Client: The target is a helix-hairpin-helix domain-containing protein from Veillonella.

Target sequence: GKRNLESVLDHIDGIGPKRRKALWAHFNSLEAIKQASIDELAKVDSMNYKTAETLYNFFRMSKVVKQDVLQGNKM

Starting antibody Fv, numbered sequentially along each chain: VH: EVQLVESGGGLVQPGGSLRLSCAASGFTYSDYVMHWVRQAPGKGLEWVASILNLDGETSYADSVKGRFTISADTSKNTAYLQMNSLRAEDTAVYYCARVVLKLIGTLLILTNSYYWGQGTLVTVSS VL: DIQMTQSPSSLSASVGDRVTITCRASQSIGSLLAWYQQKPGKAPKLLIYSASTLQSGVPSRFSGSRSGTDFTLTISSLQPEDFATYYCQQFDLTPPFWTFGQGTKVEIK

Co-folded model of the target and the binder:
Amino acid sequence: GKRNLESVLDHIDGIGPKRRKALWAHFNSLEAIKQASIDELAKVDSMNYKTAETLYNFFRMSKVVKQDVLQGNKM
Amino acid sequence: EVQLVESGGGLVQPGGSLRLSCAASGFTYSDYVMHWVRQAPGKGLEWVASILNLDGETSYADSVKGRFTISADTSKNTAYLQMNSLRAEDTAVYYCARVVLKLIGTLLILTNSYYWGQGTLVTVSS
Amino acid sequence: DIQMTQSPSSLSASVGDRVTITCRASQSIGSLLAWYQQKPGKAPKLLIYSASTLQSGVPSRFSGSRSGTDFTLTISSLQPEDFATYYCQQFDLTPPFWTFGQGTKVEIK
């Protein structure tokens, strides 16, 4: 949950601990953050449009995969 | 040499079915997203469907949902488009395209390494 | 859903002219836009990735830029081999999908 969120967001330049905390407080889930528009992300405390765009691009250009998929357990 | 080759196109009656294949060579043990894109005669490009080979996640254009099924067989390095309930407006050249993905730990990332096949013609006509 | 509106649908220009093609997204899409060139009977060729990054082997007369939701492909000095149709394309991995603009046919006068 929260631990998984911190791990994912660590890969993103410009999204430090303060911004991660603010994002969690506003959206309360990784899935809600991933589905937010750039404008919605930019409204979060300590975020600006450039930082929101960086986060938006990241979630549209990458995907976290489950451990069993990485070990070849495909469904 | 990296290559994608489509096959399976042809003439079919409305309501019929066809299965297109996209065979890849020159790739080994790669992660990718495969896309089907079609182009009706004299018209623009239209995205049809996509599949991530690693976990099998798919997406479809609204115009083909419920009629077309994309799939991948990693062991044969081949992707497929099963087209059912074909209509005249499905007449097009069908291209397959592959975008290479990079895996870093648990993170799967788009790259700018794109590959396209030559296209295969599907004609839906009475 | 995101709509990509490409303009013009066609244009005629002389060799040496500066050519500008625009693509407008119906909402903010960041830099998640690519430009393609397609010649008759051929598959599309990727020119510009992520709004402004020139692909390897593409001549430097091609460039891409963005202002808000407006994206521009520029050919600084049109060459005879640039006769083609150009497409913008929004892309996404999560979920995986592509959206193409309607295309711009460039005819050399």

Consultant: None of these binders has been made or assayed; all structures and binding effects are predictions.

Client: What do heavy-chain L54V and light-chain T94N do as a first step?

Consultant: Together they are predicted to boost binding, and both enter the working design. Heavy-chain position 54, in CDR-H2, trades packing on target V65 and V69 for a backbone hydrogen bond to target N73. In CDR-L3, light-chain N94 keeps threonine's hydrogen bond to the target F59 backbone and adds one to the S62 backbone, while leaving K63. The new bonds may outweigh the lost packing, but neither mutation can be credited alone.

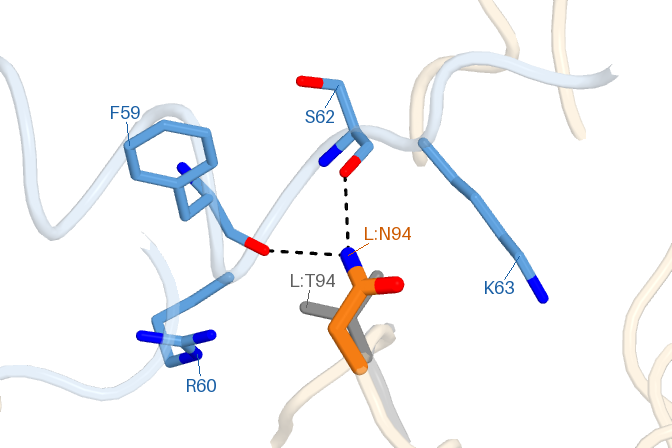
Light-chain T94N beside target F59, R60, S62 and K63, with the old side chain gray, the new one orange and target residues blue. Here and below, any dashes link polar atoms that lie close in one sampled model; some don't hold up in repeat predictions, and the text doesn't count them.

Client: What about heavy-chain L103F with light-chain F91L?

Consultant: Predicted binding is much weaker, so neither is kept. Heavy-chain F103, in CDR-H3, reaches target V65 as well as L70, while light-chain position 91, in CDR-L3, loses its faint contact with target M61. The extra bulk at one site or the missing ring at the other could be responsible, though the contacts hardly explain so large a drop.

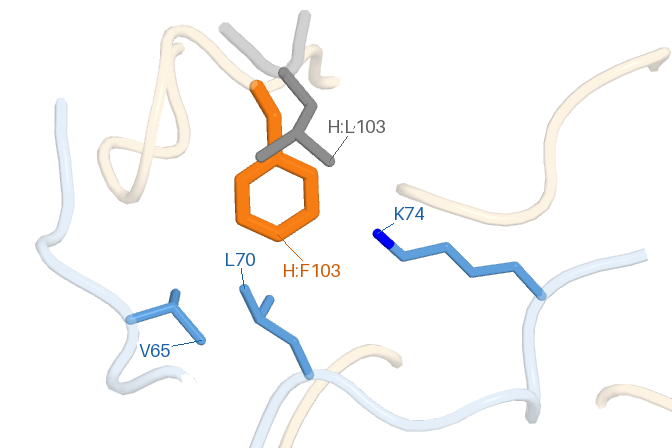
Heavy-chain L103F near target V65, L70 and K74, with the old binder overlaid on the new pose.

Client: And heavy-chain Y29L with heavy-chain V54K?

Consultant: That variant ranks far lower and is dropped. In the working design, heavy-chain Y29 in CDR-H1 rests on target M75, and heavy-chain V54 bonds to target N73 through its backbone. The variant cannot be placed reliably on the target, so what replaces those contacts is unknown.

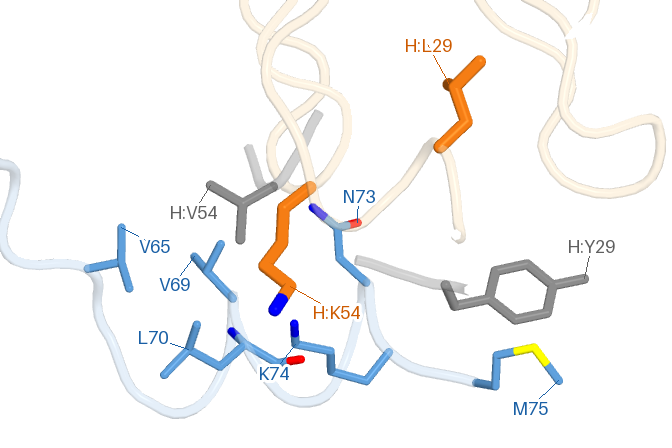
Heavy-chain V54K and Y29L near target V65, V69, N73 and M75, with the variant overlaid on the earlier pose.

Client: How do heavy-chain L107H and light-chain G30R fare?

Consultant: They are computed to be highly unfavorable, and the working design stands. Heavy-chain L107 in CDR-H3 nestles among target H11, F58, S62 and V64, while light-chain G30 in CDR-L1 skims target I38, E53, Y56 and N57. Histidine may be too polar for the first site, or arginine too large for the second, but the variant's binding geometry is too uncertain to tell.

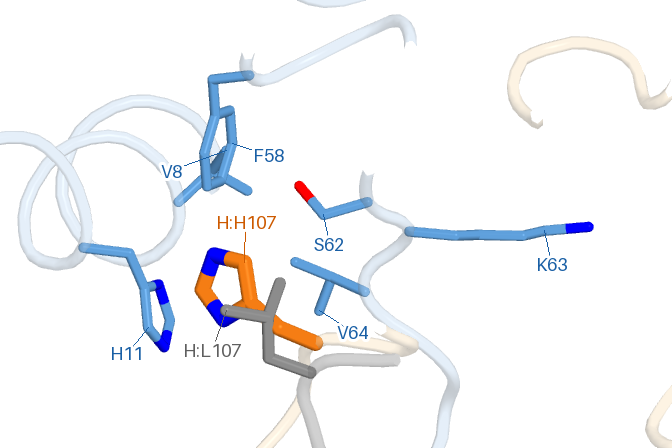
Heavy-chain L107H among target H11, F58, S62 and V64, with the variant superimposed on the earlier pose.

Client: What happens with heavy-chain I109L and light-chain S31R?

Consultant: Predicted binding is essentially unchanged, and the pair is not adopted. Either side chain at heavy-chain 109, in CDR-H3, only grazes target M61 and S62. Light-chain 31, in CDR-L1, swaps a marginal contact with target N57 for one with E53, forming no salt bridge. The bond from heavy-chain V54 to target N73 also disappears, which suggests it is not essential.

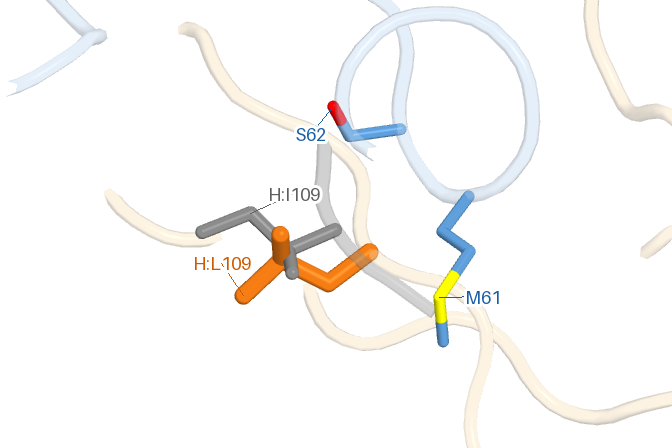
Heavy-chain I109L beside target M61 and S62.

Client: And light-chain G30S with L32V, both in CDR-L1?

Consultant: This step is predicted to diminish binding sharply and is discarded. Light-chain L32 lies against target Y56, R60 and M61; valine keeps the last two but exchanges Y56 for N57. Light-chain S30 finds no stable partner, and light-chain S28 loses its hydrogen bond to target Y49. Replacing the flexible glycine may disturb the loop, although the shorter valine could also contribute.

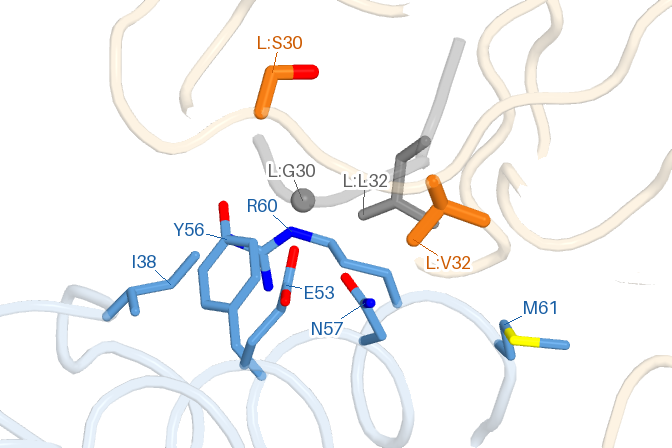
Light-chain L32V and G30S near target I38, Y56, N57, R60 and M61.

Client: What of heavy-chain D31N with light-chain G30Y?

Consultant: It ranks lower, so neither is carried forward. Heavy-chain 31, in CDR-H1, goes from brushing target K74 to hydrogen bonding with N73, and light-chain Y30 settles on target I38 and Y56. However, light-chain L32 loses target Y56, light-chain S28 again loses its bond to target Y49, and the CDR-H3 contacts shift. The tyrosine may gain its contacts at its neighbors' expense.

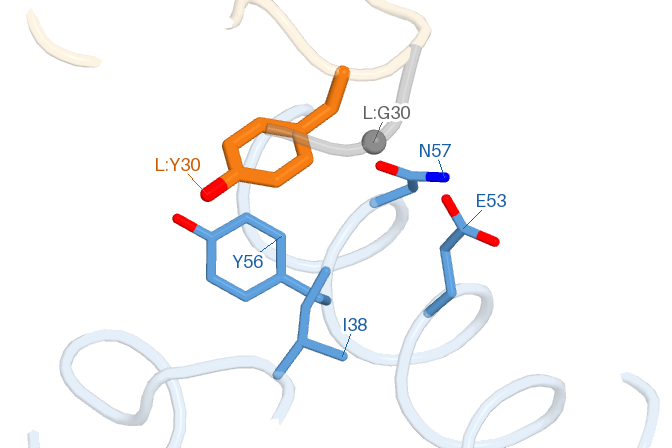
Light-chain G30Y near target I38, E53, Y56 and N57.

Client: What does light-chain L93S do alone?

Consultant: The variant is predicted to bind more weakly, so leucine stays. This CDR-L3 residue pairs its backbone with that of target R60 and presses its side chain against M61 and S62. Serine preserves the pairing and adds another hydrogen bond to the R60 backbone, but loses the packing. Nonpolar coverage seems worth more here than the extra bond.

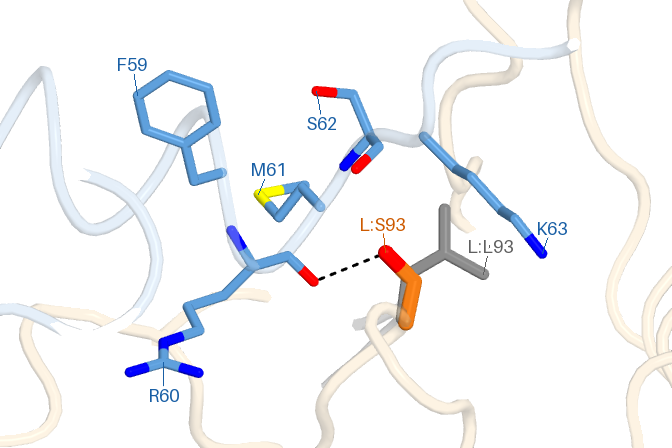
Light-chain L93S alongside target F59 through K63.

Client: And light-chain L93F together with N94V?

Consultant: That combination is computed to be unfavorable and is set aside. Light-chain F93 retains leucine's contacts and adds target K63, while light-chain S31 gains a backbone bond to target N57. But valine lacks asparagine's amide, and light-chain 94 loses its bonds to the target F59 and S62 backbones. That loss is a plausible cause, though this step does not isolate it.

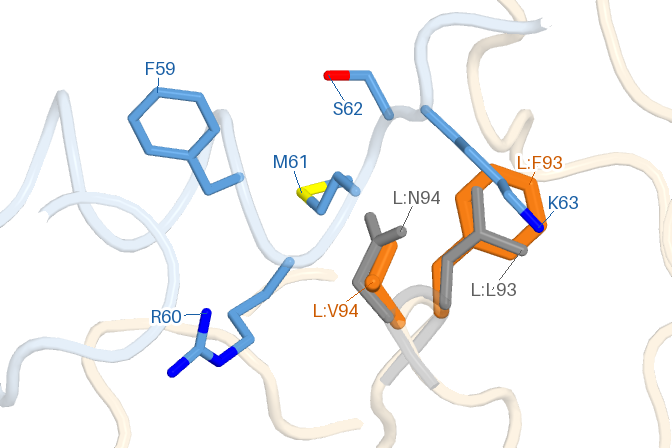
Light-chain L93F and N94V alongside target F59 through K63.

Client: How does light-chain L32I compare?

Consultant: It is predicted to bind more tightly and becomes the working design. Isoleucine stays on target R60 and M61 and moves from Y56 to N57. Nearby, light-chain L93 gains packing on target K63, and light-chain N94 on target F59, so the new shape may help seat CDR-L3. The earlier valine touched the same three residues, but it is smaller and came with light-chain G30S.

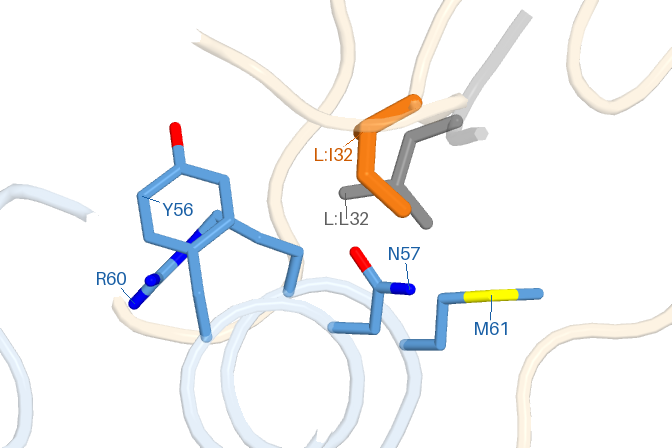
Light-chain L32I beside target Y56, N57, R60 and M61.

Client: What about the same exchange at light-chain 93, L93I?

Consultant: It ranks about level, and leucine is retained. Isoleucine keeps the backbone bond with target R60 and the packing on M61, S62 and K63, though light-chain N94 no longer leans on target F59. The site appears to accept either shape at this size.

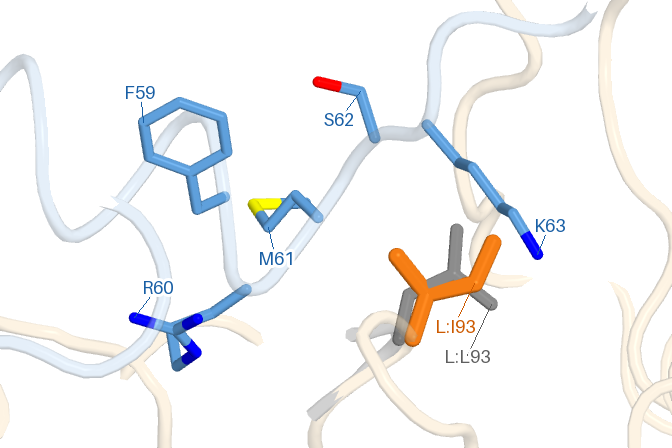
Light-chain L93I next to target F59 through K63.

Client: And light-chain D92R?

Consultant: Predicted binding is weaker, so aspartate remains. Light-chain D92, in CDR-L3, forms a salt bridge with target R60. Arginine still lies against R60 but brings two positive charges together, and light-chain N94 loses its hold on target F59. New hydrogen bonds from light-chain Q90 and F91 to target R60 apparently cannot offset the charge reversal.

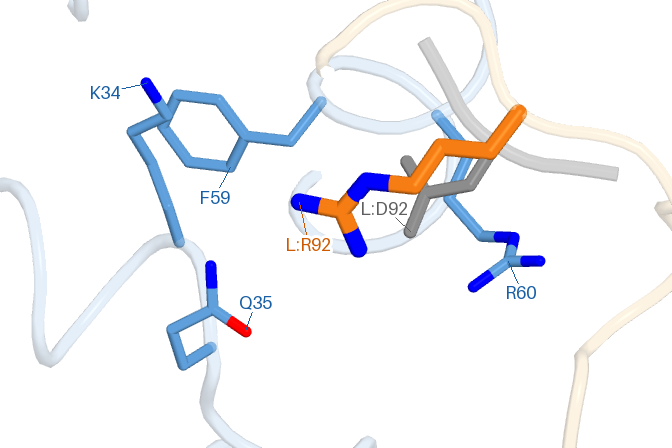
Light-chain D92R with target K34, Q35, F59 and R60.

Client: What follows from light-chain L93V with N94T?

Consultant: The pair is predicted to diminish binding greatly and is not kept. Light-chain V93 holds target R60, M61 and S62 but no longer reaches K63. Light-chain T94 keeps only the bond to the target S62 backbone, giving up asparagine's packing on K34 and F59 and its bonds to Q35 and F59. Shortening both neighbors probably thins this part of the interface too much.

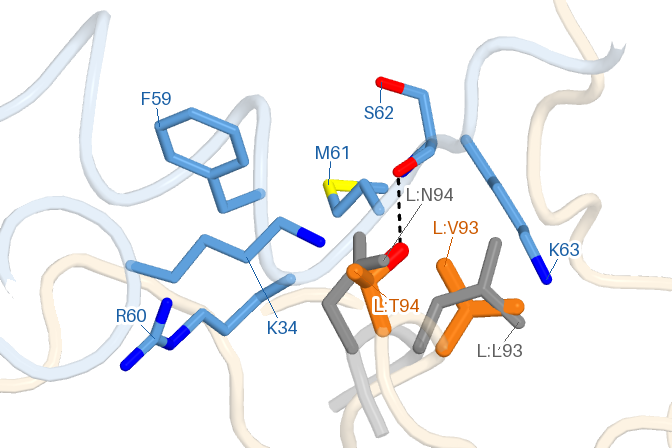
Light-chain L93V and N94T near target K34 and F59 through K63.

Client: How about heavy-chain L103V with light-chain F91W?

Consultant: This step is computed to be favorable, and both mutations join the working design. Light-chain W91 rests against target M61, where phenylalanine only brushed R60 and M61, and light-chain Y49 gives up its own M61 contact. Heavy-chain V103 largely withdraws from target L70. The broad indole ring against methionine is the likelier source of the gain, but the two effects are not separated.

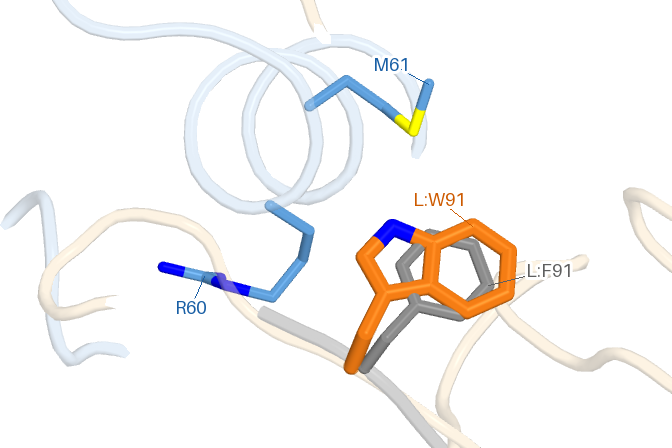
Light-chain F91W beside target R60 and M61.

Client: And light-chain I32R with W91F?

Consultant: The result ranks far lower, leaving the working design as it is. Light-chain R32 keeps isoleucine's packing on target R60 and M61 and adds a hydrogen bond to N57, while light-chain F91 still meets target M61. However, light-chain S28 loses target I38 and Y49, and light-chain N94 loses target Q35. A long, positive side chain beside target R60 may unsettle these loops, and the smaller ring may add to the cost.

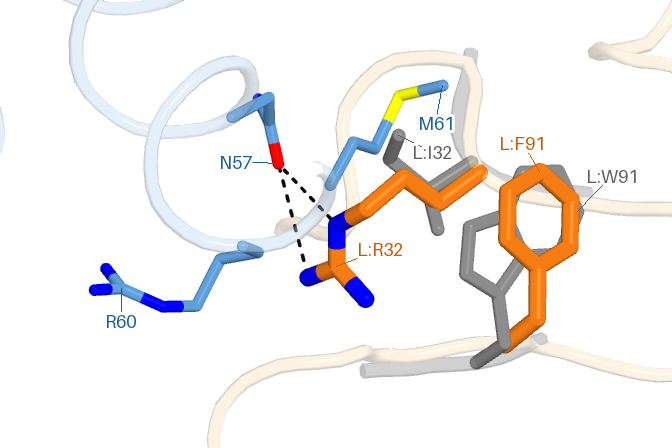
Light-chain I32R and W91F near target N57, R60 and M61, with the old binder overlaid on the new pose.

Client: Which design is best overall?

Consultant: The one carrying heavy-chain L54V and L103V with light-chain L32I, F91W and T94N. Its predicted binding is much stronger than the starting design's, and its interface is modelled with confidence.

Its sequence: VH: EVQLVESGGGLVQPGGSLRLSCAASGFTYSDYVMHWVRQAPGKGLEWVASILNVDGETSYADSVKGRFTISADTSKNTAYLQMNSLRAEDTAVYYCARVVLKVIGTLLILTNSYYWGQGTLVTVSS VL: DIQMTQSPSSLSASVGDRVTITCRASQSIGSILAWYQQKPGKAPKLLIYSASTLQSGVPSRFSGSRSGTDFTLTISSLQPEDFATYYCQQWDLNPPFWTFGQGTKVEIK

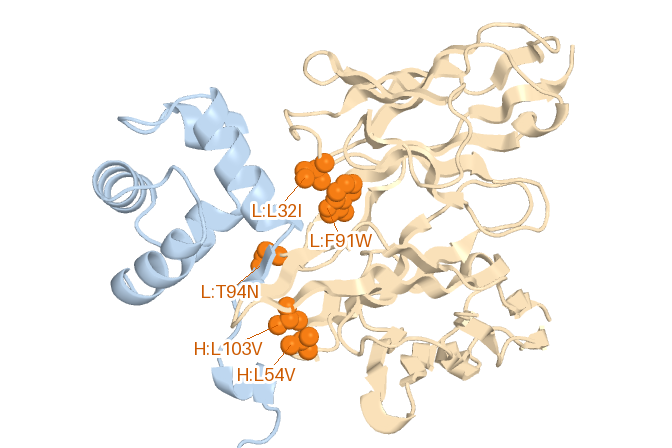
The final complex, with the target pale blue, the binder pale orange and side chains that differ from the start as orange spheres.

Client: So what does this target want from a binder?

Consultant: The predictions favor a grip on target F59 through V65. Heavy-chain T106, L108 and L110 and light-chain L93 pair backbone to backbone with that stretch. Acidic side chains meet its positive charges: light-chain D92 at target R60, and heavy-chain D55 and E57 at target K63.

Around target M61, they favor nonpolar light-chain residues: isoleucine at 32, leucine or isoleucine at 93, and probably tryptophan at 91. Asparagine appears to suit light-chain 94, where it can bond to the target backbone. The best design also keeps heavy-chain L107 against target F58 and light-chain S28 bonded to target Y49.

They disfavor arginine at light-chain 92 and serine at light-chain 93. On the weaker evidence of paired mutations, they also argue against arginine at light-chain 32 and against replacing light-chain G30. An added contact is not expected to help if it costs the surrounding ones.